Designing a nanobody against chitooligosaccharide deacetylase

The starting design is a 122-residue nanobody set against a patch of helices, strands and loops on a bacterial chitooligosaccharide deacetylase. Every structure and outcome here comes from computation, and none has been measured.

Target: MLSFDFDAETLWLSRDPDNARRPGTLSQGSYGSKVGVPMILEVLSDAGVMATFFVPGWTAEKHSGRLEMIVAKGHEVGHHGYLHEWVNPDQPEQEEEILVKGLEALKKTVGIVPTGYRSPAWETSPNMIGLLKRYSFFYDSSFMDTVNPYRHHLEDGSDGPIELPVHWSLDDAPFALFSVRAPRTIVTNDHILKVWQDEFREIYRWGGLFNLTMHPQVIGRPSRIALLREFIQWIQTFPGVWFAQGHQIAEAWDKSEN

Starting nanobody: QVQLQESGGGLVQAGGSLRLSCAASGSLGSNNIMGWYRQAPGKEREFVATIQSRGRTDYADSVKGRFTISRDNAKNTVYLQMNSLKPEDTAVYYCAVNLNGYSLREEYFDYWGQGTQVTVSS

Predicted starting complex, target first:
């Protein structure tokens, strides 16, 4: 599964309201819309593969032209909150409001009623799975507790959404998203590629789900888009690999279990 | 692969009611959208209502409060209850299904019925 969290400016707007007045800071996110998304769509098209984009409601409203390009290419669009707000477990009404606002934004801008969810920063709450069931979500992609898909169950024993697990080692941001306020080493492509190739080889041996999380403002940088192209081509040398969207994986897993 | 059969169209007086049905043959899976579109003579086909397999409904503003979509997943059948019908509701009504489960966009509906005529006389 190739997945992209199309955060754009929401990553910075959500952390500090004052960033709305900081065009240099916001330009880090704007790059994802202006350059990252078009470059990613070209790489995916050239490779003949489909992906899933998790889109905050604010991004859908602000960058609807880019989101239209994603949808027109047939990529899945999932829910990624509204302004990339981190879930607050102490404010369940706010959690629901953010979910509804994101749902409304995606429907109004591009006619999408997502069945997949990924929580901003993979922050979750005790209420999230019940909330996702109430709003008819088919799958979630925010938990790190397994490699392979599984079904959530509510406390009453009823079925919840299917889980498509994630992990920080299968994310571009931990390796390549610099922050002045929390500086990190900007690593080479060879470092990132080695980590992802080692994970892929072992998961392929298991017959498991390889769920890669990327950010257009990160993977869309000049050298990083070349990394993505090289990695997809390398995966394509393996027999029996299925490049699938999140809803397709959830459907296939559900059929195999029932 | 999937075949759709509409029924329940006809002629009705303004203010009257009709119930449309659409039965799907074949497997829809557990994540799909069934819905209704309509086309009046000389107009583009327009969205009416959709229902996701888990029960989420969406309506065009022009029919909200008058039309109700429902489905029977065991029968793979979608229903459109049309109340307080107006002459403007006169159209061919098409049943449609998408297997992606998340797009309301017309171009993503994979399967279409032949349509059923609804005529509302004043």
């Amino acid at each position: 599964m190739l997945s992209f969290d199309f955060d754009a400016e929401t990553l910075w707007l959500s952390r500090d309201p004052d960033n709305a007045r900081r065009p240099g800071t916001l330009s880090q996110g704007s790059y994802g819309s202006k350059v990252g998304v078009p470059m990613i769509l070209e790489v995916l098209s050239d490779a003949g593969v489909m992906a899933t984009f998790f889109v905050p409601g604010w991004t859908a409203e602000k960058h609807s032209g880019r989101l239209e390009m994603i949808v027109a290419k047939g990529h899945e669009v999932g829910h990624h909150g509204y302004l990339h707000e981190w879930v607050n477990p102490d404010q369940p009404e706010q959690e629901e409001e953010i979910l509804v606002k994101g749902l409304e934004a995606l429907k109004k801008t591009v006619g999408i009623v997502p069945t997949g969810y990924r929580s901003p920063a993979w922050e979750t709450s005790p209420n999230m799975i019940g909330l996702l069931k109430r709003y008819s979500f088919f799958y979630d992609s925010s938990f790190m507790d397994t490699v392979n898909p599984y079904r959530h169950h509510l406390e009453d024993g009823s079925d919840g959404p299917i889980e498509l697990p994630v992990h920080w080692s299968l994310d571009d941001a931990p390796f390549a998203l610099f922050s002045v306020r929390a500086p990190r080493t900007i690593v080479t492509n060879d470092h990132i590629l080695k980590v992802w190739q080692d994970e892929f080889r072992e998961i392929y041996r298991w017959g498991g789900l390889f769920n890669l999380t990327m950010h257009p403002q990160v993977i869309g940088r000049p050298s990083r888009i070349a990394l993505l192209r090289e990695f997809i081509q390398w995966i394509q040398t393996f027999p029996g690999v299925w490049f699938a969207q999140g809803h397709q994986i959830a459907e296939a897993w559900d059929k195999s279990e029932n | 692969q999937v075949q759709l059969q509409e029924s329940g169209g006809g002629l009705v007086q303004a203010g009257g009611s009709l119930r449309l049905s659409c039965a799907a043959s074949g497997s829809l899976g557990s994540n799909n959208i069934m819905g209704w579109y309509r086309q009046a003579p000389g107009k583009e086909r327009e969205f009416v209502a959709t229902i996701q397999s888990r029960g989420r409904t969406d309506y065009a503003d022009s029919v909200k409060g008058r039309f109700t979509i429902s489905r029977d997943n065991a029968k793979n059948t979608v229903y459109l209850q049309m109340n307080s019908l107006k002459p403007e509701d006169t159209a061919v009504y098409y049943c449609a299904v998408n297997l992606n489960g998340y797009s309301l966009r017309e171009e993503y509906f994979d399967y279409w019925g032949q349509g059923t005529q609804v005529t509302v006389s004043s």

Numbering runs sequentially along each chain, without an antibody scheme. In the nanobody's CDR1, S30 and N31 hydrogen-bond to target E251. In CDR2, Q52 and R54 bond to the backbone of target V113 and S136, respectively, while D58 forms a salt bridge with target K107. In CDR3, Y102 and L104 pair backbone to backbone with target V113 and G111, and R105 forms a salt bridge with target E68. Each candidate changes the nanobody and is compared with the incumbent, the best design so far.

1. Problem: What do S30R in CDR1 and L104I in CDR3 do together? Solution: They are predicted to impair binding severely. Originally, S30 hydrogen-bonds to target E251 and D254, and L104 rests against target K107 and V113. The candidate has no reliable pose, so there are no new contacts to explain the loss.

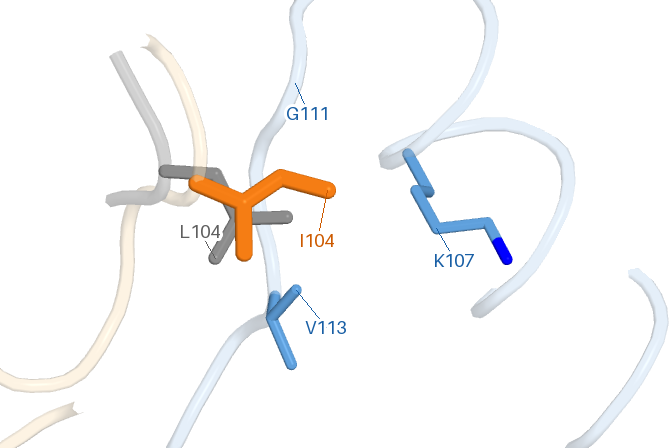
L104I beside target K107, G111 and V113, with the old side chain in gray, the new one in orange and target residues in blue. Here and below, any dashes link polar atoms that lie close in one sampled model; the text follows the consensus of the predictions, so the two can differ.

2. Problem: What if N100A in CDR3 joins S30R and L104I? Solution: The trio is predicted to be about neutral, and the starting design stays. R30 forms a salt bridge with target D254, I104 keeps the backbone bond to target G111, and A100 keeps the one to target H247. Only N100A separates this candidate from the previous one, so it accounts for the recovery, though that unchanged bond does not say why.

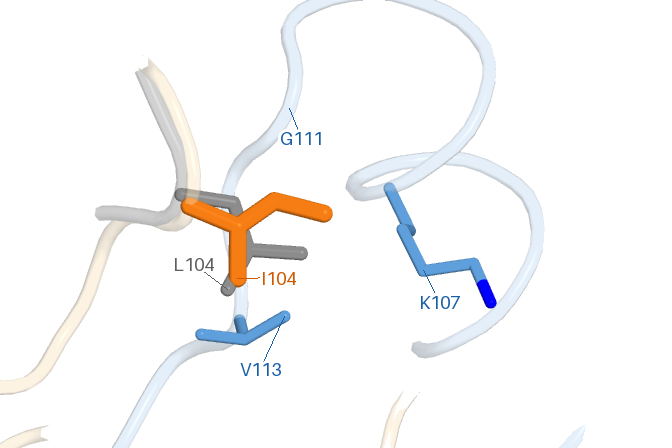
L104I with target K107, G111 and V113.

3. Problem: How does G29S in CDR1 fare alongside S30R and N100A? Solution: This set is predicted to boost binding greatly and becomes the incumbent. S29, like the glycine before it, only grazes target E251. R30 keeps the backbone bond to E251, lies along target E251, D254 and K255, and pairs its charge with D254. A long, positive side chain plausibly suits this acidic stretch of helix, but the gain belongs to the three changes together.

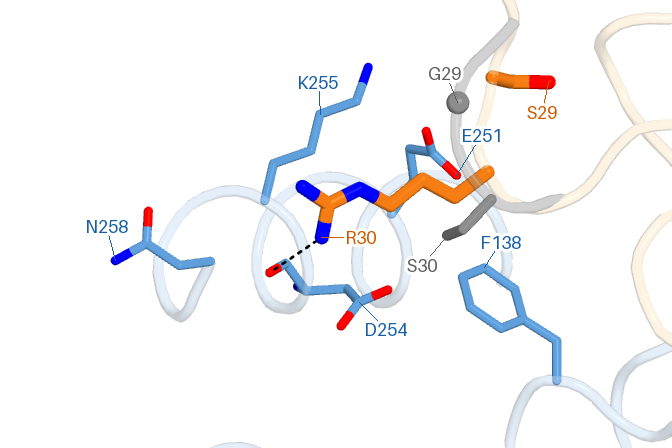
S30R and G29S near target E251, D254 and K255.

4. Problem: What comes of Q52L in CDR2 with L104I? Solution: Binding is predicted to diminish. Leucine cannot make the side-chain hydrogen bond from Q52 to the backbone of target V113, and it only brushes target V113, T115 and S136. I104 preserves the contacts of L104. Giving up a bond for so little packing may be the cost here, although neither change is tested alone.

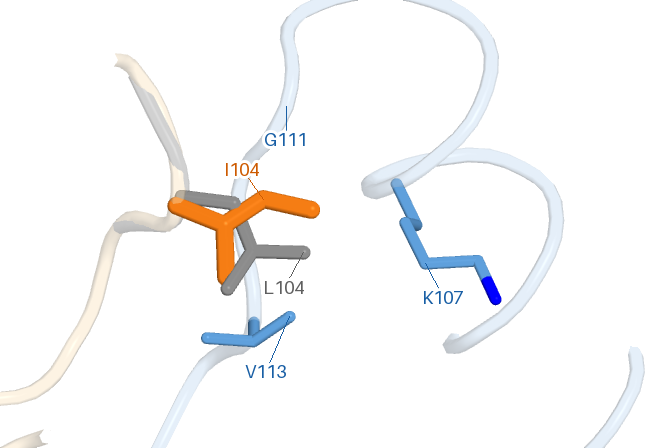
L104I among target K107, G111 and V113.

5. Problem: And Q52L with L99Q in CDR3? Solution: The pair is predicted to be strongly deleterious. Q52's bond to target V113 is again given up, while L99 has no lasting target contact to lose. No dependable pose emerges, leaving the size of the drop unexplained.

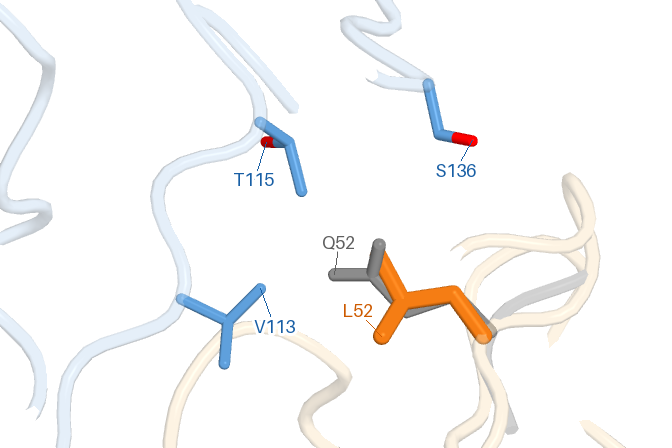
Q52L near target V113, T115 and S136.

6. Problem: What happens when T57P in CDR2 accompanies Q52L and L99Q? Solution: Predicted binding again falls far below the incumbent's. T57 makes no consistent contact with the target. Proline restricts a loop's backbone, but adding it here does not restore a credible pose.

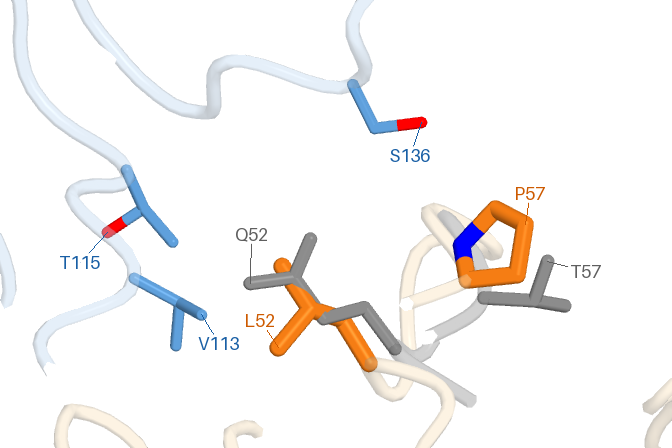
Q52L and T57P, shown with target V113, T115 and S136.

7. Problem: How about Q52L, L99Q and L104I? Solution: These are predicted to impair binding, so the design from candidate 3 remains. L52 packs against target T115, Q99 stays clear of the target, and I104 holds the backbone bond to target G111. Nanobody R56 trades its packing on target V113 for hydrogen bonds to the backbone of V113, P114 and Y135. The drop is smaller than for candidate 5, which lacks only L104I, so isoleucine is not harmful in every setting.

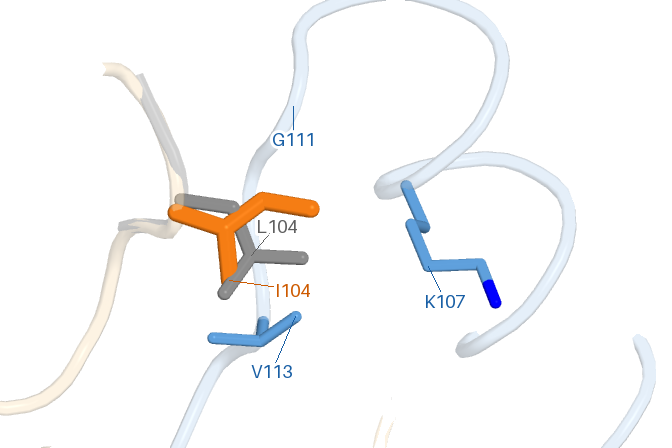
L104I next to target K107, G111 and V113.

8. Problem: What follows from reverting CDR1 with R30S while making R56V in CDR2? Solution: The two are predicted to diminish binding. S30 still bonds to target E251 but loses the salt bridge with D254, and nanobody N31 lets go of target T115. Where R56 touched target V113 and S136, V56 makes no stable contact. Both replacements are short and uncharged, so lost reach is a reasonable explanation, with the share of each unknown.

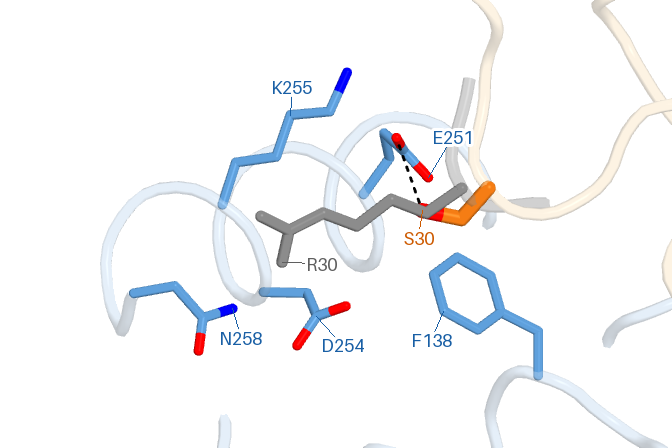
R30S facing target E251, D254 and K255.

9. Problem: What is the effect of I33V, R54K and Y108I, one in each CDR? Solution: A steep loss of binding is predicted. In the incumbent, I33 skims target V113, R54 packs against target S136 and F138, and Y108 hydrogen-bonds to the backbone of target V71. Isoleucine lacks tyrosine's hydroxyl, but without a trustworthy pose no single change can be blamed.

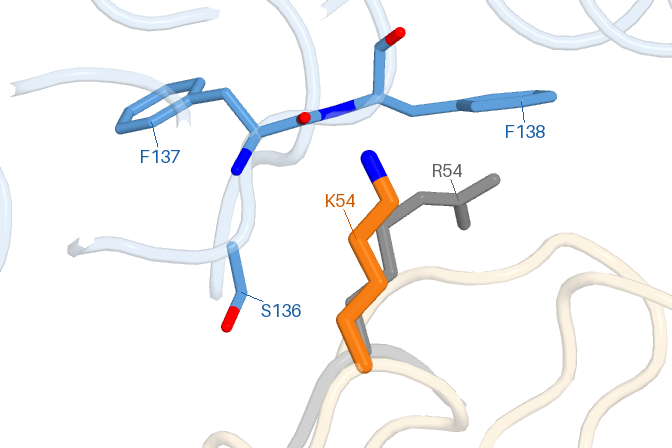
R54K, overlaid on the earlier design's pose, with target S136, F137 and F138.

10. Problem: Where do R30A and, in CDR3, R105M lead? Solution: They are predicted to be highly deleterious. R30 and R105 form salt bridges with target D254 and E68, respectively, which neither alanine nor methionine can make. The candidate's placement is uncertain, but removing charged anchors from two loops is a plausible cause.

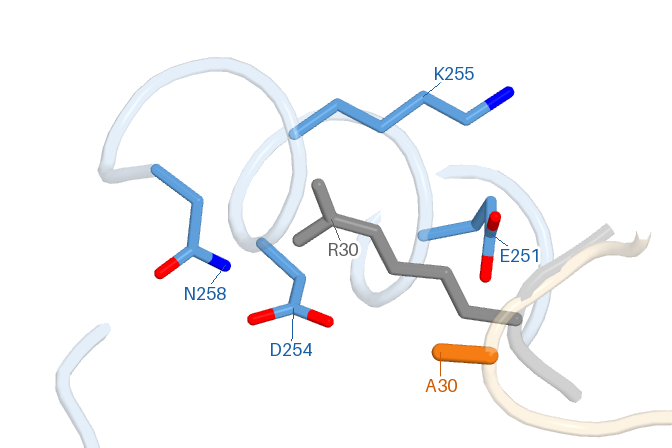
R30A beside target E251, D254, K255 and N258.

11. Problem: What about Q52H with the CDR3 changes S103N and R105Y? Solution: Binding is predicted to diminish sharply. Q52 bonds to target V113, S103 lightly touches target G111 through V113, and R105 pairs with target E68. The new side chains cannot be placed with confidence. As with methionine, tyrosine at 105 removes the positive charge, which may contribute.

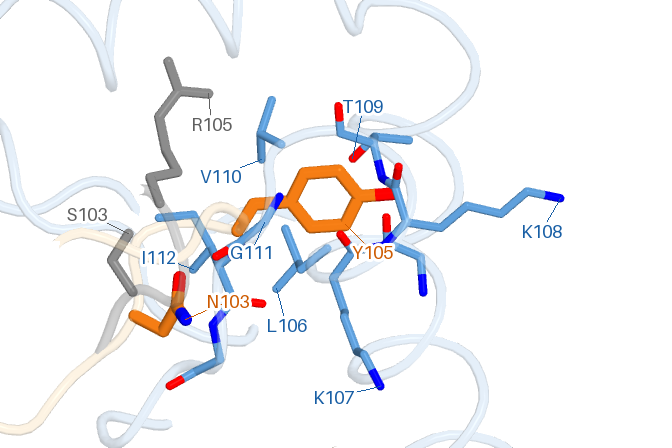
R105Y and S103N, overlaid on the earlier design's pose, along target K107 through V113.

12. Problem: How does CDR3 respond to G101A, Y102H and Y108F? Solution: The combination is predicted to impair binding heavily. A101, like glycine, hardly meets the target. H102 keeps the backbone bond to target V113 and the packing on E76 and H247, but loses I112. F108 rests on target V71 without the hydroxyl that bonded to its backbone. The tyrosines' size and hydrogen bonding may matter, though these modest differences hardly explain so large a drop.

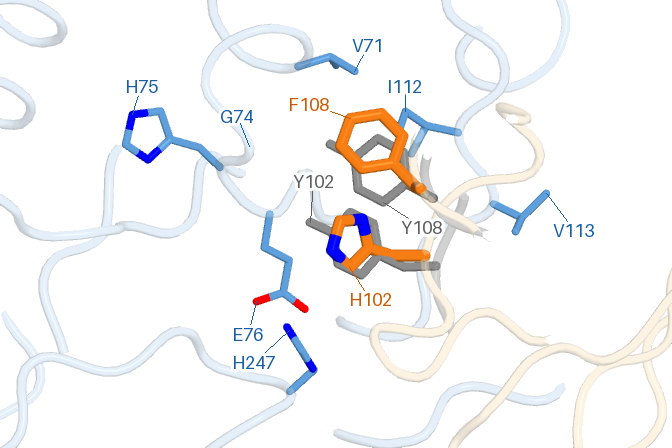
Y102H and Y108F with target V71, E76, I112, V113 and H247.

13. Problem: What does I33L in CDR1 do together with Q52L? Solution: The pair is predicted to improve binding and becomes the incumbent. L33 is as marginal to target V113 as I33 was. L52 gives up the bond to V113 and packs against target T115, while nanobody R56 bonds to the backbone of target V113, P114 and Y135. Candidate 7 shows the same arrangement yet loses, so these contacts alone cannot explain the gain. Leucine's value at 52 seems to depend on the accompanying changes.

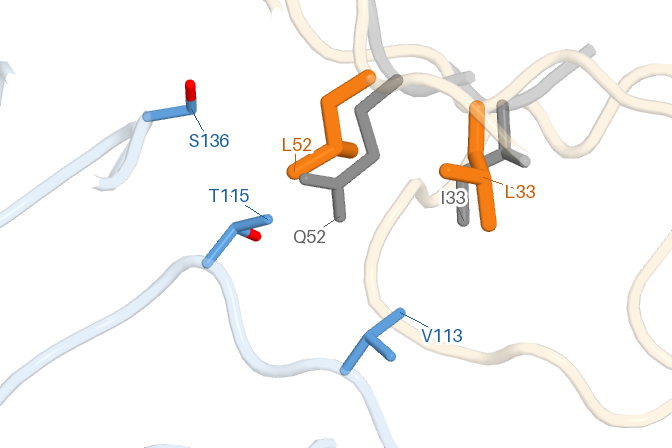
Q52L and I33L near target V113, T115 and S136.

14. Problem: What results from R54G in CDR2 with T57P and L99Q? Solution: They are predicted to be beneficial, and all three are kept. In the incumbent, R54 packs against target S136 and F138 but lies near the similarly charged target R151. G54 sheds both the packing and the charge while keeping the backbone bond to S136, a residue that nanobody L52 and G55 now also contact. P57 and Q99 have no persistent target contact. Less repulsion and a closer-fitting loop could explain the gain, but R54G is never isolated.

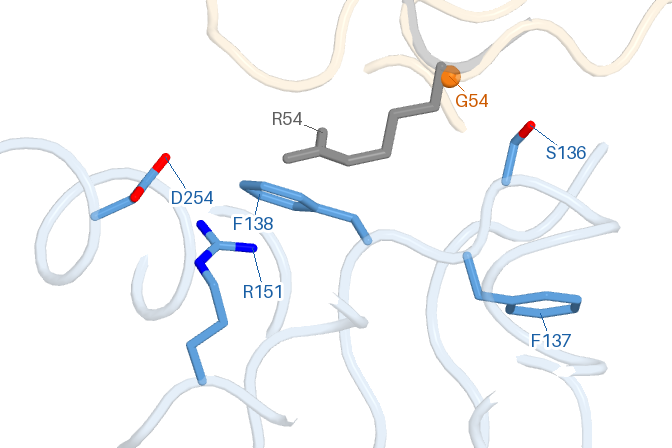
R54G with target S136, F138 and R151.

Candidate 14 is the best design overall, carrying G29S, S30R, I33L, Q52L, R54G, T57P, L99Q and N100A. Its modelled interface is confident, and it is predicted to bind far better than the start.

Final nanobody: QVQLQESGGGLVQAGGSLRLSCAASGSLSRNNLMGWYRQAPGKEREFVATILSGGRPDYADSVKGRFTISRDNAKNTVYLQMNSLKPEDTAVYYCAVNQAGYSLREEYFDYWGQGTQVTVSS

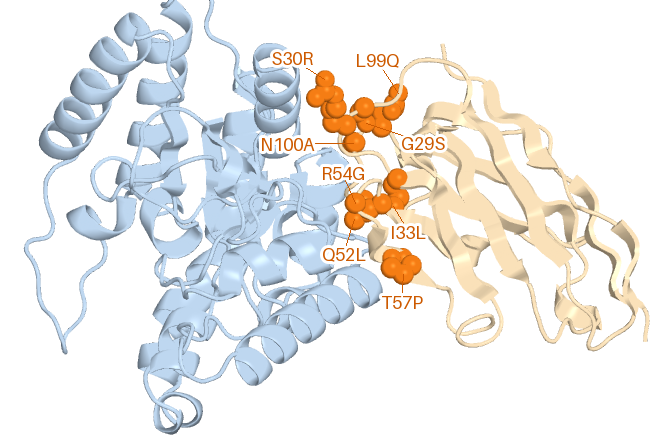
The whole final complex, with the target in pale blue, the nanobody in pale orange and side chains that differ from the start as orange spheres.

So what does this target want from a binder? The predictions favor complementary charges: nanobody R30 at target D254, R105 at target E68, and D58 at target K107. They favor hydrogen bonds to the target's exposed backbone, made in CDR3 by the main chain of Y102 and L104 at V113 and G111, and by the hydroxyl of Y108 at V71. The large ring at 102 and the leucine at 104 add packing.

In CDR2, the favored arrangement has leucine at 52 against target T115, glycines at 54 and 55 beside target S136, and a long arginine at 56 reaching the backbone of target V113, P114 and Y135. The predictions discourage shortening or neutralizing the arginines at 30, 56 and 105, replacing the tyrosines at 102 and 108, and perhaps keeping a positive charge near target R151. These lessons come from combined changes, and Q52L shows that the same change can appear in both a predicted loss and a predicted gain.